Client: What is the target, and where does the nanobody sit on it?
Target, a bacterial FeoA family protein: MAELKLDDLRTGEKGKIVKILGNGSFRIRLMELGFVPGAEVKVVRYAPLKDPVEYEIKGYHITLRHEEAAQILVKKLD
Starting nanobody: EVQLQASGGGLVQAGGSLRLSCAASGSGWRISGAAWYRQSPGKERELVAKSAGGKTDYADSVKGRFTISNDAAKNTVDLQMNSLKPEDTAVYYCNAVLAPRDPRLGFEVHVWGQGTQVTVSS

In silico complex, binder last:
Amino acid sequence: MAELKLDDLRTGEKGKIVKILGNGSFRIRLMELGFVPGAEVKVVRYAPLKDPVEYEIKGYHITLRHEEAAQILVKKLD
Amino acid sequence: EVQLQASGGGLVQAGGSLRLSCAASGSGWRISGAAWYRQSPGKERELVAKSAGGKTDYADSVKGRFTISNDAAKNTVDLQMNSLKPEDTAVYYCNAVLAPRDPRLGFEVHVWGQGTQVTVSS
């Protein structure tokens, strides 16, 4: 599977984390939530204006804007 | 890892009091909103108390007896339960919205704590 940015996934789709492109506290906070290589993330829903997007990882529900989710590389799972 | 650690459950006589506490771990996170839920045997999980945006809301069955409070310095959300009744017997769960302390980060995460048993004997 080709690498995608997390914000390329649509509602109900899942991805396996490859890496976080961002740095600093963004990276640290996301790693604390389980955004580490191999972890599975699922798109729960898009807000009515299609931004932000709610994701589920390791039991957490996290809202990310597209620009934030674009900093996370995944491989799509089916 | 970010967790909510619940404490304060136990066995208490009817008419007694308990204070449940729910602490967010991780120094980089703050509680921006919180709620307590409970689930009795054979029933669905129900909202007990909610605190968000400076507002509090309570289930009718607990109004006047329970008080939800947030302590930003301790990074906790507490539920003070007074005048307990046998009907209050349930597993209590805290739920919080956490936000990064770094103000440049605007995302939020929703976290559940583990359940804590409250048993009220008559």

Consultant: It is a small bacterial protein, possibly one domain of a longer chain. The site combines helix residues, from Ser25 to Leu33 plus Glu67 and Glu68, with the strand from Tyr60 to Leu64. It is greasy in the middle, with charged residues around it. Every structure and every verdict here is computed, not measured, so take each statement about binding as a prediction. Positions are counted straight along each chain.

Client: What holds the starting complex together?

Consultant: Mostly CDR3 of the nanobody. Its Phe107 sits among target Phe26, Arg29, Leu30, Ile62 and Leu64. Glu108 and His110 pair backbone to backbone with target Thr63 and His61, while Val109 lies against Leu33, Tyr60 and Ile62. Leu105 covers Ser25 and Phe26, and Pro100 rests on Arg29. From CDR1, Trp29 covers target Arg29 and Leu33 and hydrogen-bonds to Glu32. Framework Val2 touches Leu33 and Tyr60.

Client: The first round changes two CDR3 residues, G106H and E108Y. What happens?

Consultant: The pair is predicted to bind better, and both changes carry forward. Tyr108 keeps the backbone pairing with target Thr63 and adds side-chain contact there, which Glu108 lacks. His106, like Gly106, only grazes Glu68. The extra contact from the larger tyrosine probably helps, though the changes aren't separated.

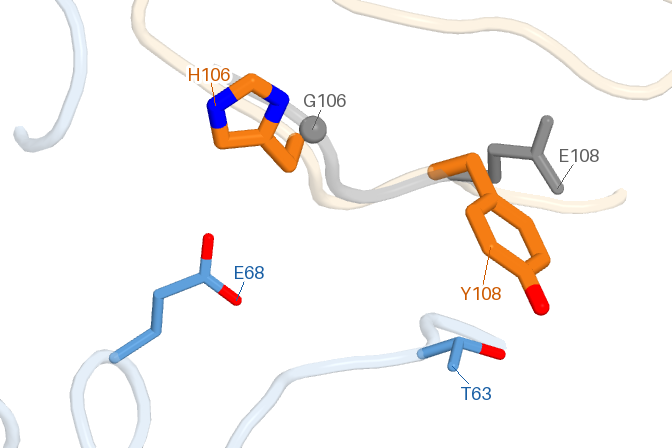
G106H and E108Y beside target Thr63 and Glu68, with old side chains gray, new ones orange and the target blue. Throughout, dashed lines are the polar contacts of just the one model drawn; the text follows the consensus of the predictions, so the two can differ.

Client: Next come L105I and Y108R, again in CDR3. Does the parent sequence change?

Consultant: Yes. This version is more likely to bind, by the model, and becomes the parent sequence. Ile105 covers target Ser25 and Phe26 just as Leu105 does. Arg108 keeps the backbone pairing but gives up tyrosine's contact with Thr63. Phe107's backbone gains a hydrogen bond to Glu68, while Val109 loses Ile62. The contacts don't show which change deserves credit.

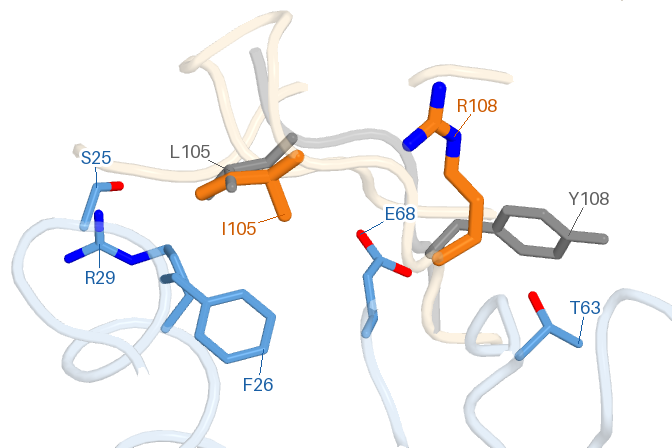
L105I and Y108R, with target Ser25, Phe26, Arg29, Thr63 and Glu68.

Client: H106L and V109I put larger greasy side chains at two CDR3 positions. How do they fare?

Consultant: Together they are predicted to be strongly damaging, so the parent sequence stays. In the parent, His106 lies against target Arg65 and its backbone bonds to Glu68; Leu106 keeps both contacts. Ile109 trades Tyr60 for Ile62, and Val2 loses its contacts with Leu33 and Tyr60. Isoleucine's extra bulk may disturb that edge, but H106L isn't cleared.

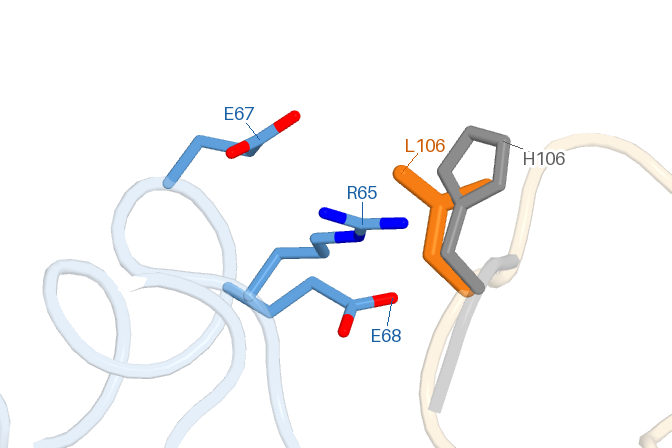
H106L, with target Arg65, Glu67 and Glu68.

Client: Now CDR1: G28N and W29Y. Better or worse?

Consultant: Neither; the pair is predicted to be tolerated, with binding about the same, and it isn't carried forward. Tyr29 keeps target Arg29 but loses Leu33 and the hydrogen bond to Glu32. Asn28 gains contact with Arg29. Val2 and Pro100 lose contacts, while Phe107 gains Leu33 and both Val109 and His110 gain Ile62. Those gains and losses may roughly cancel.

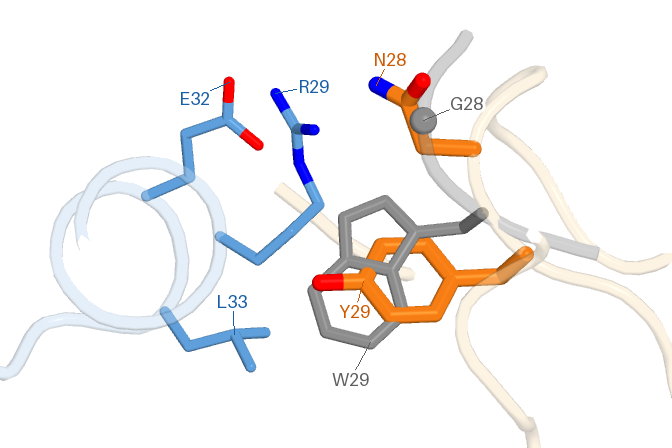
G28N and W29Y, with target Arg29, Glu32 and Leu33.

Client: P100I and V109R, both in CDR3?

Consultant: Binding is predicted to be far worse, and the parent sequence stands. The model doesn't settle on a reliable complex, so there are no new contacts to compare. What is at stake is Pro100's contact with target Arg29 and Val109's with Leu33 and Tyr60. A long, charged arginine probably suits that greasy spot poorly; P100I's share is unknown.

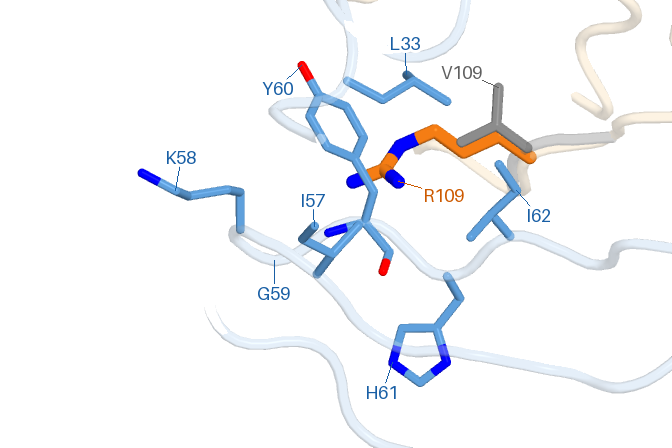
V109R laid onto the earlier design's pose, with target residues Leu33 and Ile57 to Ile62.

Client: I105V trims a side chain and V111I enlarges one, both at CDR3 positions. Is that a fair trade?

Consultant: Not by the model, which makes the pair much less likely to bind; neither is kept. Yet Val105 still covers target Ser25 and Phe26, and Ile111 gains Tyr60. Asp102 and Val109 also pick up contacts, with Ser25 and Ile62. The visible loss is His106's backbone bond to Glu68, which seems too little to explain so large a drop.

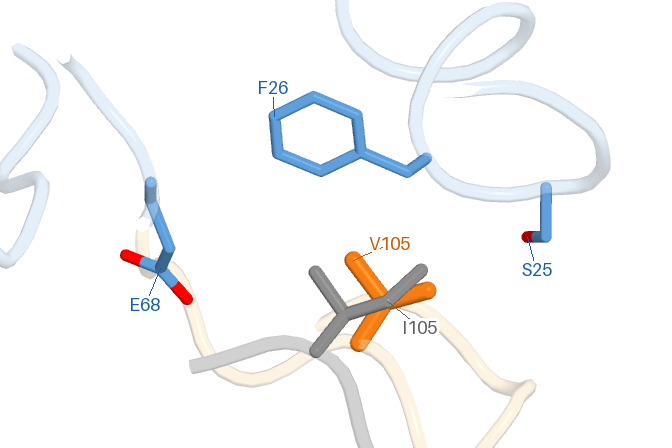
I105V, with target Ser25, Phe26 and Glu68.

Client: G28Q in CDR1 with F107R in CDR3?

Consultant: This is predicted to be severely damaging, and the parent sequence remains. No dependable pose emerges. Gly28 hardly meets the target, whereas Phe107 lies among Phe26, Arg29, Leu30, Ile62, Leu64 and Glu68. Placing a positive charge in that largely greasy pocket is the likelier problem, though G28Q comes along with it.

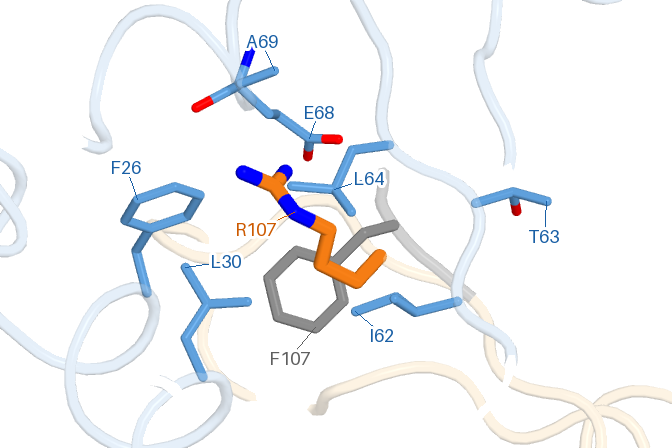
F107R laid onto the earlier design's pose, with target Phe26, Leu30, Ile62, Thr63, Leu64, Glu68 and Ala69.

Client: P100R and I105V, at two CDR3 positions?

Consultant: They are predicted to bind far worse, and nothing carries forward. The modelled complex is too uncertain to read. Pro100 normally rests on target Arg29, so Arg100 may bring like charges together. That can't be the whole story at this position, since uncharged P100I also sits in a failing pair. I105V recurs here too, again with a partner.

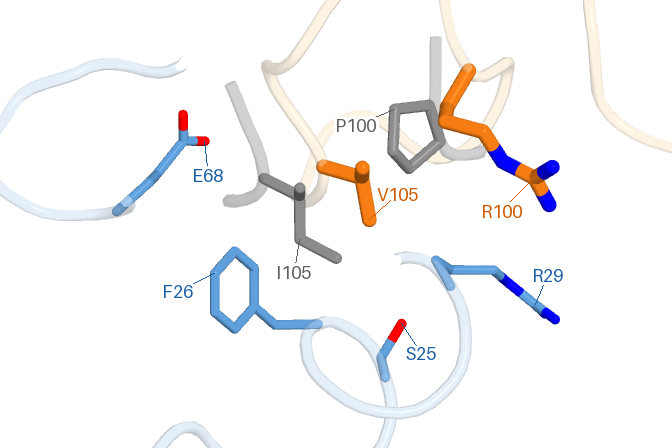
P100R and I105V, with target Ser25, Phe26, Arg29 and Glu68.

Client: What about P100W with R108I, one large aromatic and one greasy residue in CDR3?

Consultant: The pair is much less likely to bind, by the model, and the parent sequence holds. Again there is no trustworthy pose. Pro100 gives up its place on target Arg29, while Arg108 meets Thr63 only through its backbone. The contacts can't say which change does the harm.

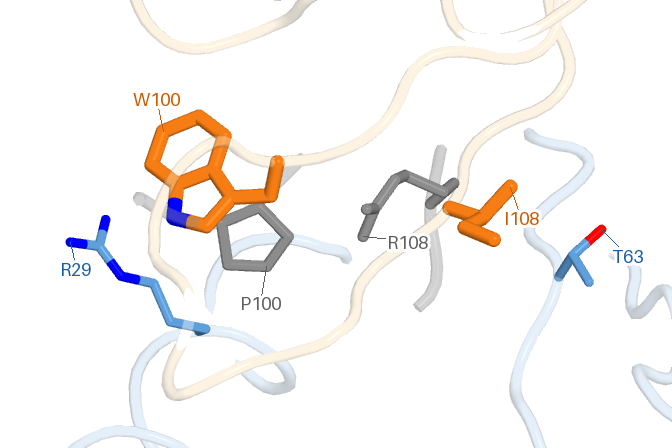
P100W and R108I, with target Arg29 and Thr63.

Client: F107R returns, now with H110D, also in CDR3. Does the new partner matter?

Consultant: Not visibly: binding is again predicted to be far worse, and both are dropped. The placement is unreliable once more. F107R now fails beside two different partners, which fits the idea that its charge is unwelcome among greasy target residues. H110D, at the position pairing with the His61 backbone, remains untested alone.

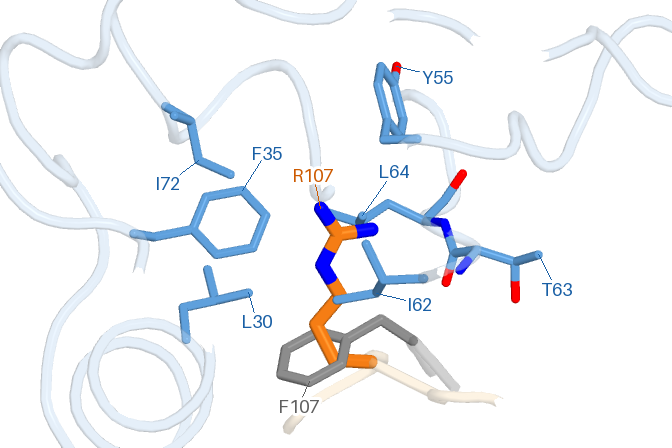
F107R laid onto the earlier design's pose, with target Leu30, Phe35, Tyr55, Ile62, Thr63, Leu64 and Ile72.

Client: P100V and F107N, then: one small greasy residue, one small polar one?

Consultant: Another large predicted loss, and the parent sequence is unchanged. The model offers no pose to interpret. Asn107 is uncharged, but it is smaller and more polar than phenylalanine, so it probably fills the pocket around target Ile62 and Leu64 poorly. P100V may contribute as well.

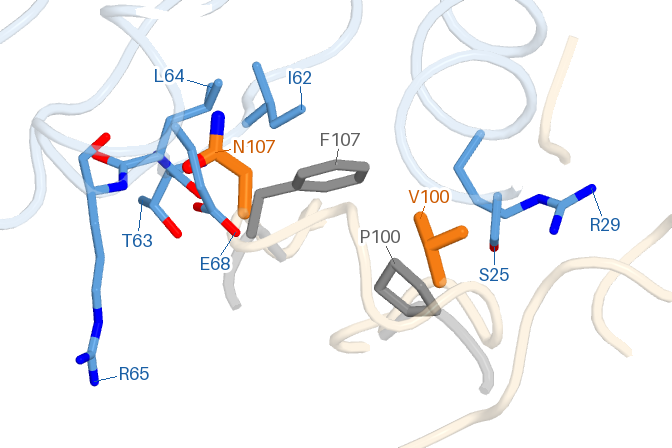
P100V and F107N laid onto the earlier design's pose, with target Ser25, Arg29, Ile62, Thr63, Leu64, Arg65 and Glu68.

Client: D102T, and R108Y, which restores an earlier tyrosine. Both are in CDR3. What then?

Consultant: The combination is predicted to be strongly damaging and isn't kept. No pose is firm enough to explain why. Asp102 only grazes target Ser25 in the parent. Tyr108 is part of a favored pair in the first round, so suspicion leans towards D102T, without proof.

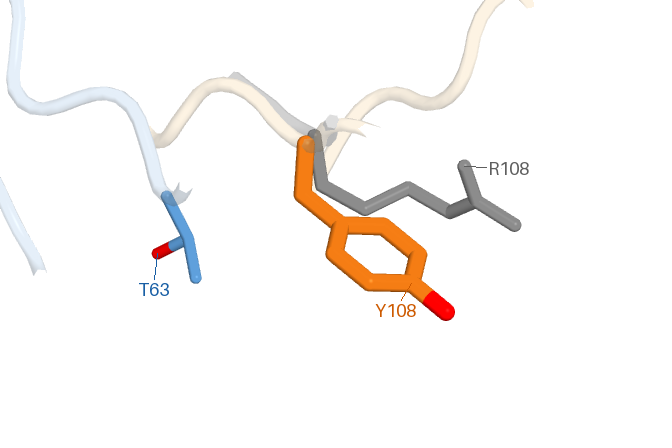
R108Y, with target Thr63.

Client: G28D brings a negative charge to CDR1, alongside I105V in CDR3. Any use?

Consultant: No; binding is predicted to be far worse, and the parent sequence stays. Asp28 does form a salt bridge with target Arg29, and Val105 still covers Ser25 and Phe26. Asp102 gains Ser25, while Phe107 loses its side-chain contact with Glu68. These contacts don't account for the size of the drop. A new salt bridge is no guarantee of better predicted binding.

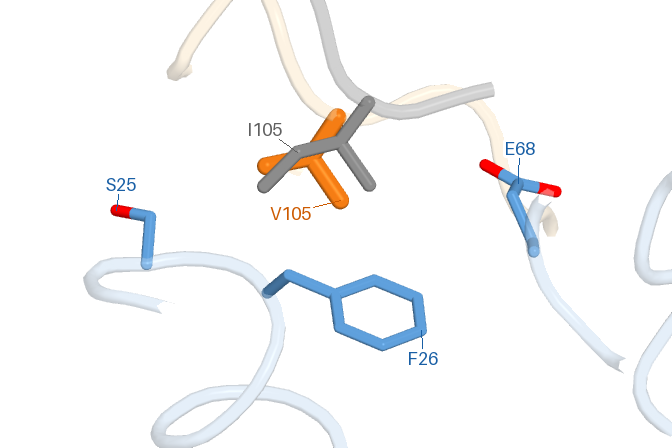
I105V, with target Ser25, Phe26 and Glu68.

Client: P100L and F107D, again in CDR3?

Consultant: The model makes this pair much less likely to bind, and it is set aside. It gives no clear complex. Asp107 would put a negative charge where phenylalanine meets target Leu30, Ile62 and Leu64, a probable mismatch. P100L's effect can't be separated.

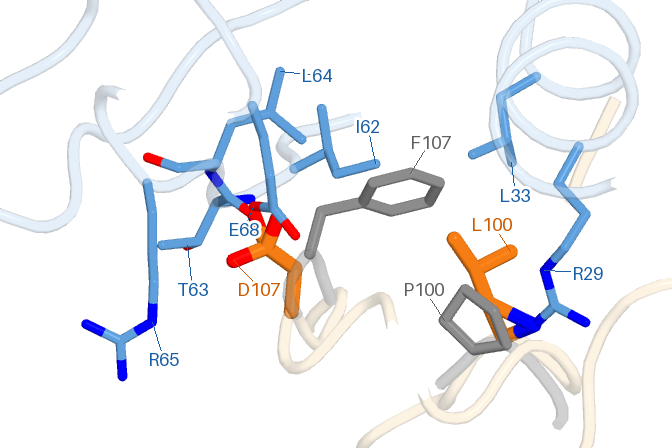
P100L and F107D, with target Arg29, Leu33, Ile62, Thr63, Leu64, Arg65 and Glu68.

Client: F107H keeps an aromatic ring, and R108E reverses a charge next to it. Is the ring enough?

Consultant: Apparently not in this pairing, which is predicted to be severely damaging; the parent sequence remains. The pose is again unclear. Histidine is aromatic but smaller and more polar than phenylalanine, so it may suit the greasy pocket less well. Glu108 stands in the starting design too, so it isn't ruled out everywhere.

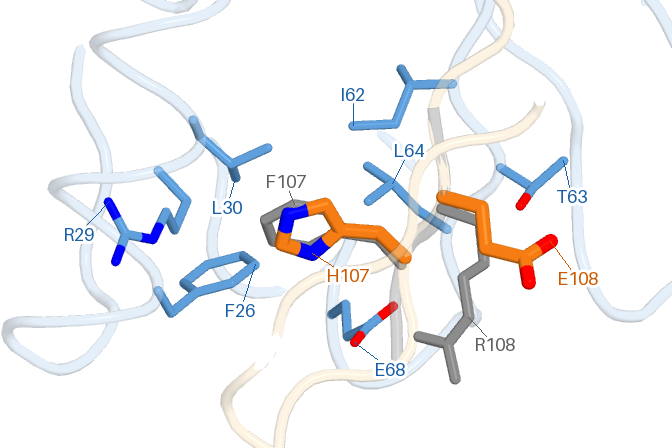
F107H and R108E, with target Phe26, Arg29, Leu30, Ile62, Thr63, Leu64 and Glu68.

Client: I105L and H106R, both in CDR3?

Consultant: They are predicted to bind worse, though the drop is smaller than in many rounds, and neither is kept. Leu105 still covers target Ser25 and Phe26. Arg106 sits near Arg65, and the backbone bonds to Glu68 from positions 106 and 107 both disappear. Repulsion between like charges is a plausible reason. Val109's gain of Ile62 doesn't make up for it.

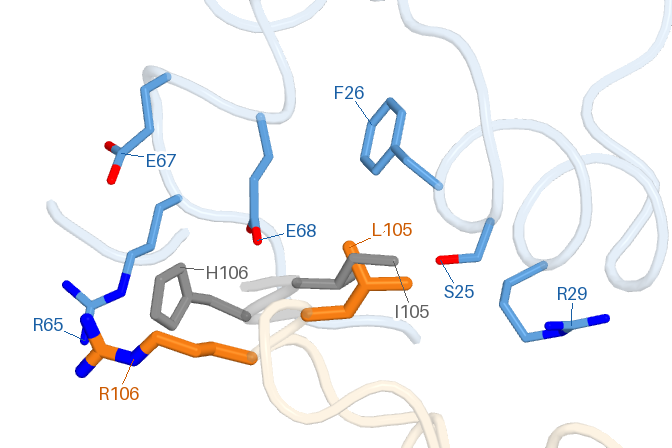
I105L and H106R, with target Ser25, Phe26, Arg29, Arg65, Glu67 and Glu68.

Client: R108M and H110F make the CDR3 strand-pairing stretch greasier. Does the target reward that?

Consultant: No, the predicted loss is large, and the parent sequence stands. Curiously, both backbone pairings survive, Phe110 gains side-chain contact with target His61 and Thr63, and Asp102 gains Ser25. The contacts don't explain the result; more contact is not always better.

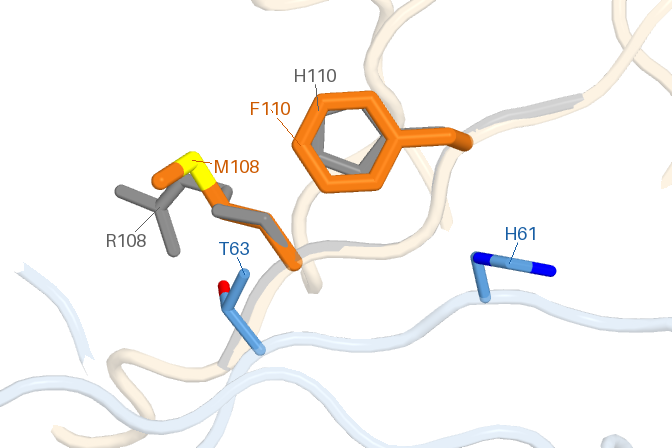
R108M and H110F, with target His61 and Thr63.

Client: R108Y again, now with H110S, a small polar residue in CDR3?

Consultant: This pair is predicted to be advantageous and becomes the new parent sequence. Tyr108 keeps its backbone pairing and regains side-chain contact with target Thr63. Ser110 keeps the pairing with His61. Elsewhere, His106 gains a hydrogen bond to Arg65, Asp102 touches Ser25 and Val109 reaches Ile62. Tyrosine's added contact probably helps, but H110S may matter as much.

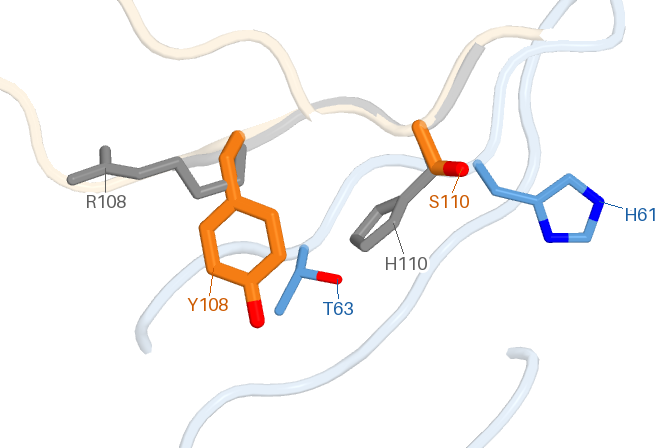
R108Y and H110S, with target His61 and Thr63.

Client: W29I in CDR1 and F107M in CDR3 swap aromatic residues for greasy, non-aromatic ones. Does that work?

Consultant: It is predicted to be strongly damaging, so the parent sequence stays as it is. No reliable pose is available. At stake are Trp29's contacts with target Arg29, Leu33 and Glu32, and Phe107's central pocket. Losing two aromatic rings is a likely reason, but the blame can't be divided.

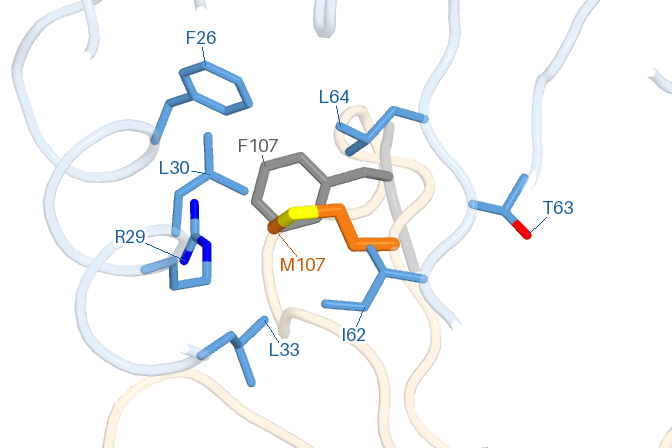
F107M, with target Phe26, Arg29, Leu30, Leu33, Ile62, Thr63 and Leu64.

Client: So which sequence is best overall?

Consultant: The one from the R108Y and H110S round, predicted to bind far better than the start. It differs from the start by L105I, G106H, E108Y and H110S.
Final nanobody: EVQLQASGGGLVQAGGSLRLSCAASGSGWRISGAAWYRQSPGKERELVAKSAGGKTDYADSVKGRFTISNDAAKNTVDLQMNSLKPEDTAVYYCNAVLAPRDPRIHFYVSVWGQGTQVTVSS

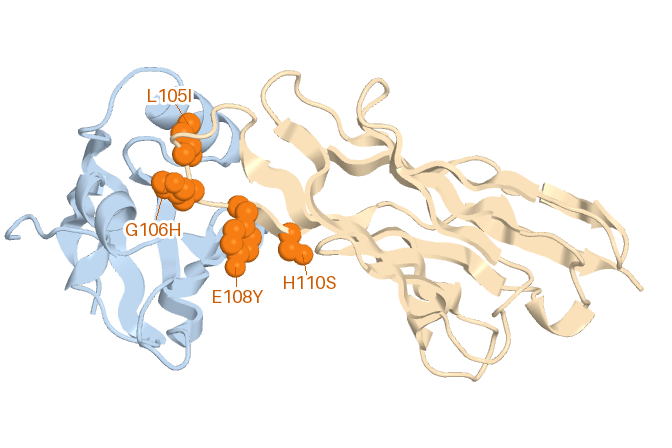
The whole final complex, target pale blue and nanobody pale orange, with side chains that differ from the start as orange spheres.

Client: What does this target want from a binder?

Consultant: The predictions favor a large, greasy aromatic at 107, filling the pocket between target Phe26, Leu30, Ile62 and Leu64. Arginine, asparagine, aspartate, histidine and methionine all sit in failing pairs there. They also favor keeping Pro100 against Arg29, since every replacement tried fares far worse, though always with a partner.

At 105, isoleucine over Ser25 and Phe26 looks best; valine and leucine appear only in losing pairs. Valine suits 109, where isoleucine and arginine both accompany large losses. At 106, histidine beside Arg65 is favored, and a positive charge there is best avoided.

Along the strand, keep the backbone pairing with His61 and Thr63. Tyrosine at 108 adds contact, but its result depends on its partner. Small, polar serine at 110 appears in the best design, while aspartate and phenylalanine don't fare well. In CDR1, Trp29 is a sound choice; tyrosine seems tolerable alongside G28N. Since every round changes two residues, these remain leanings, not proofs.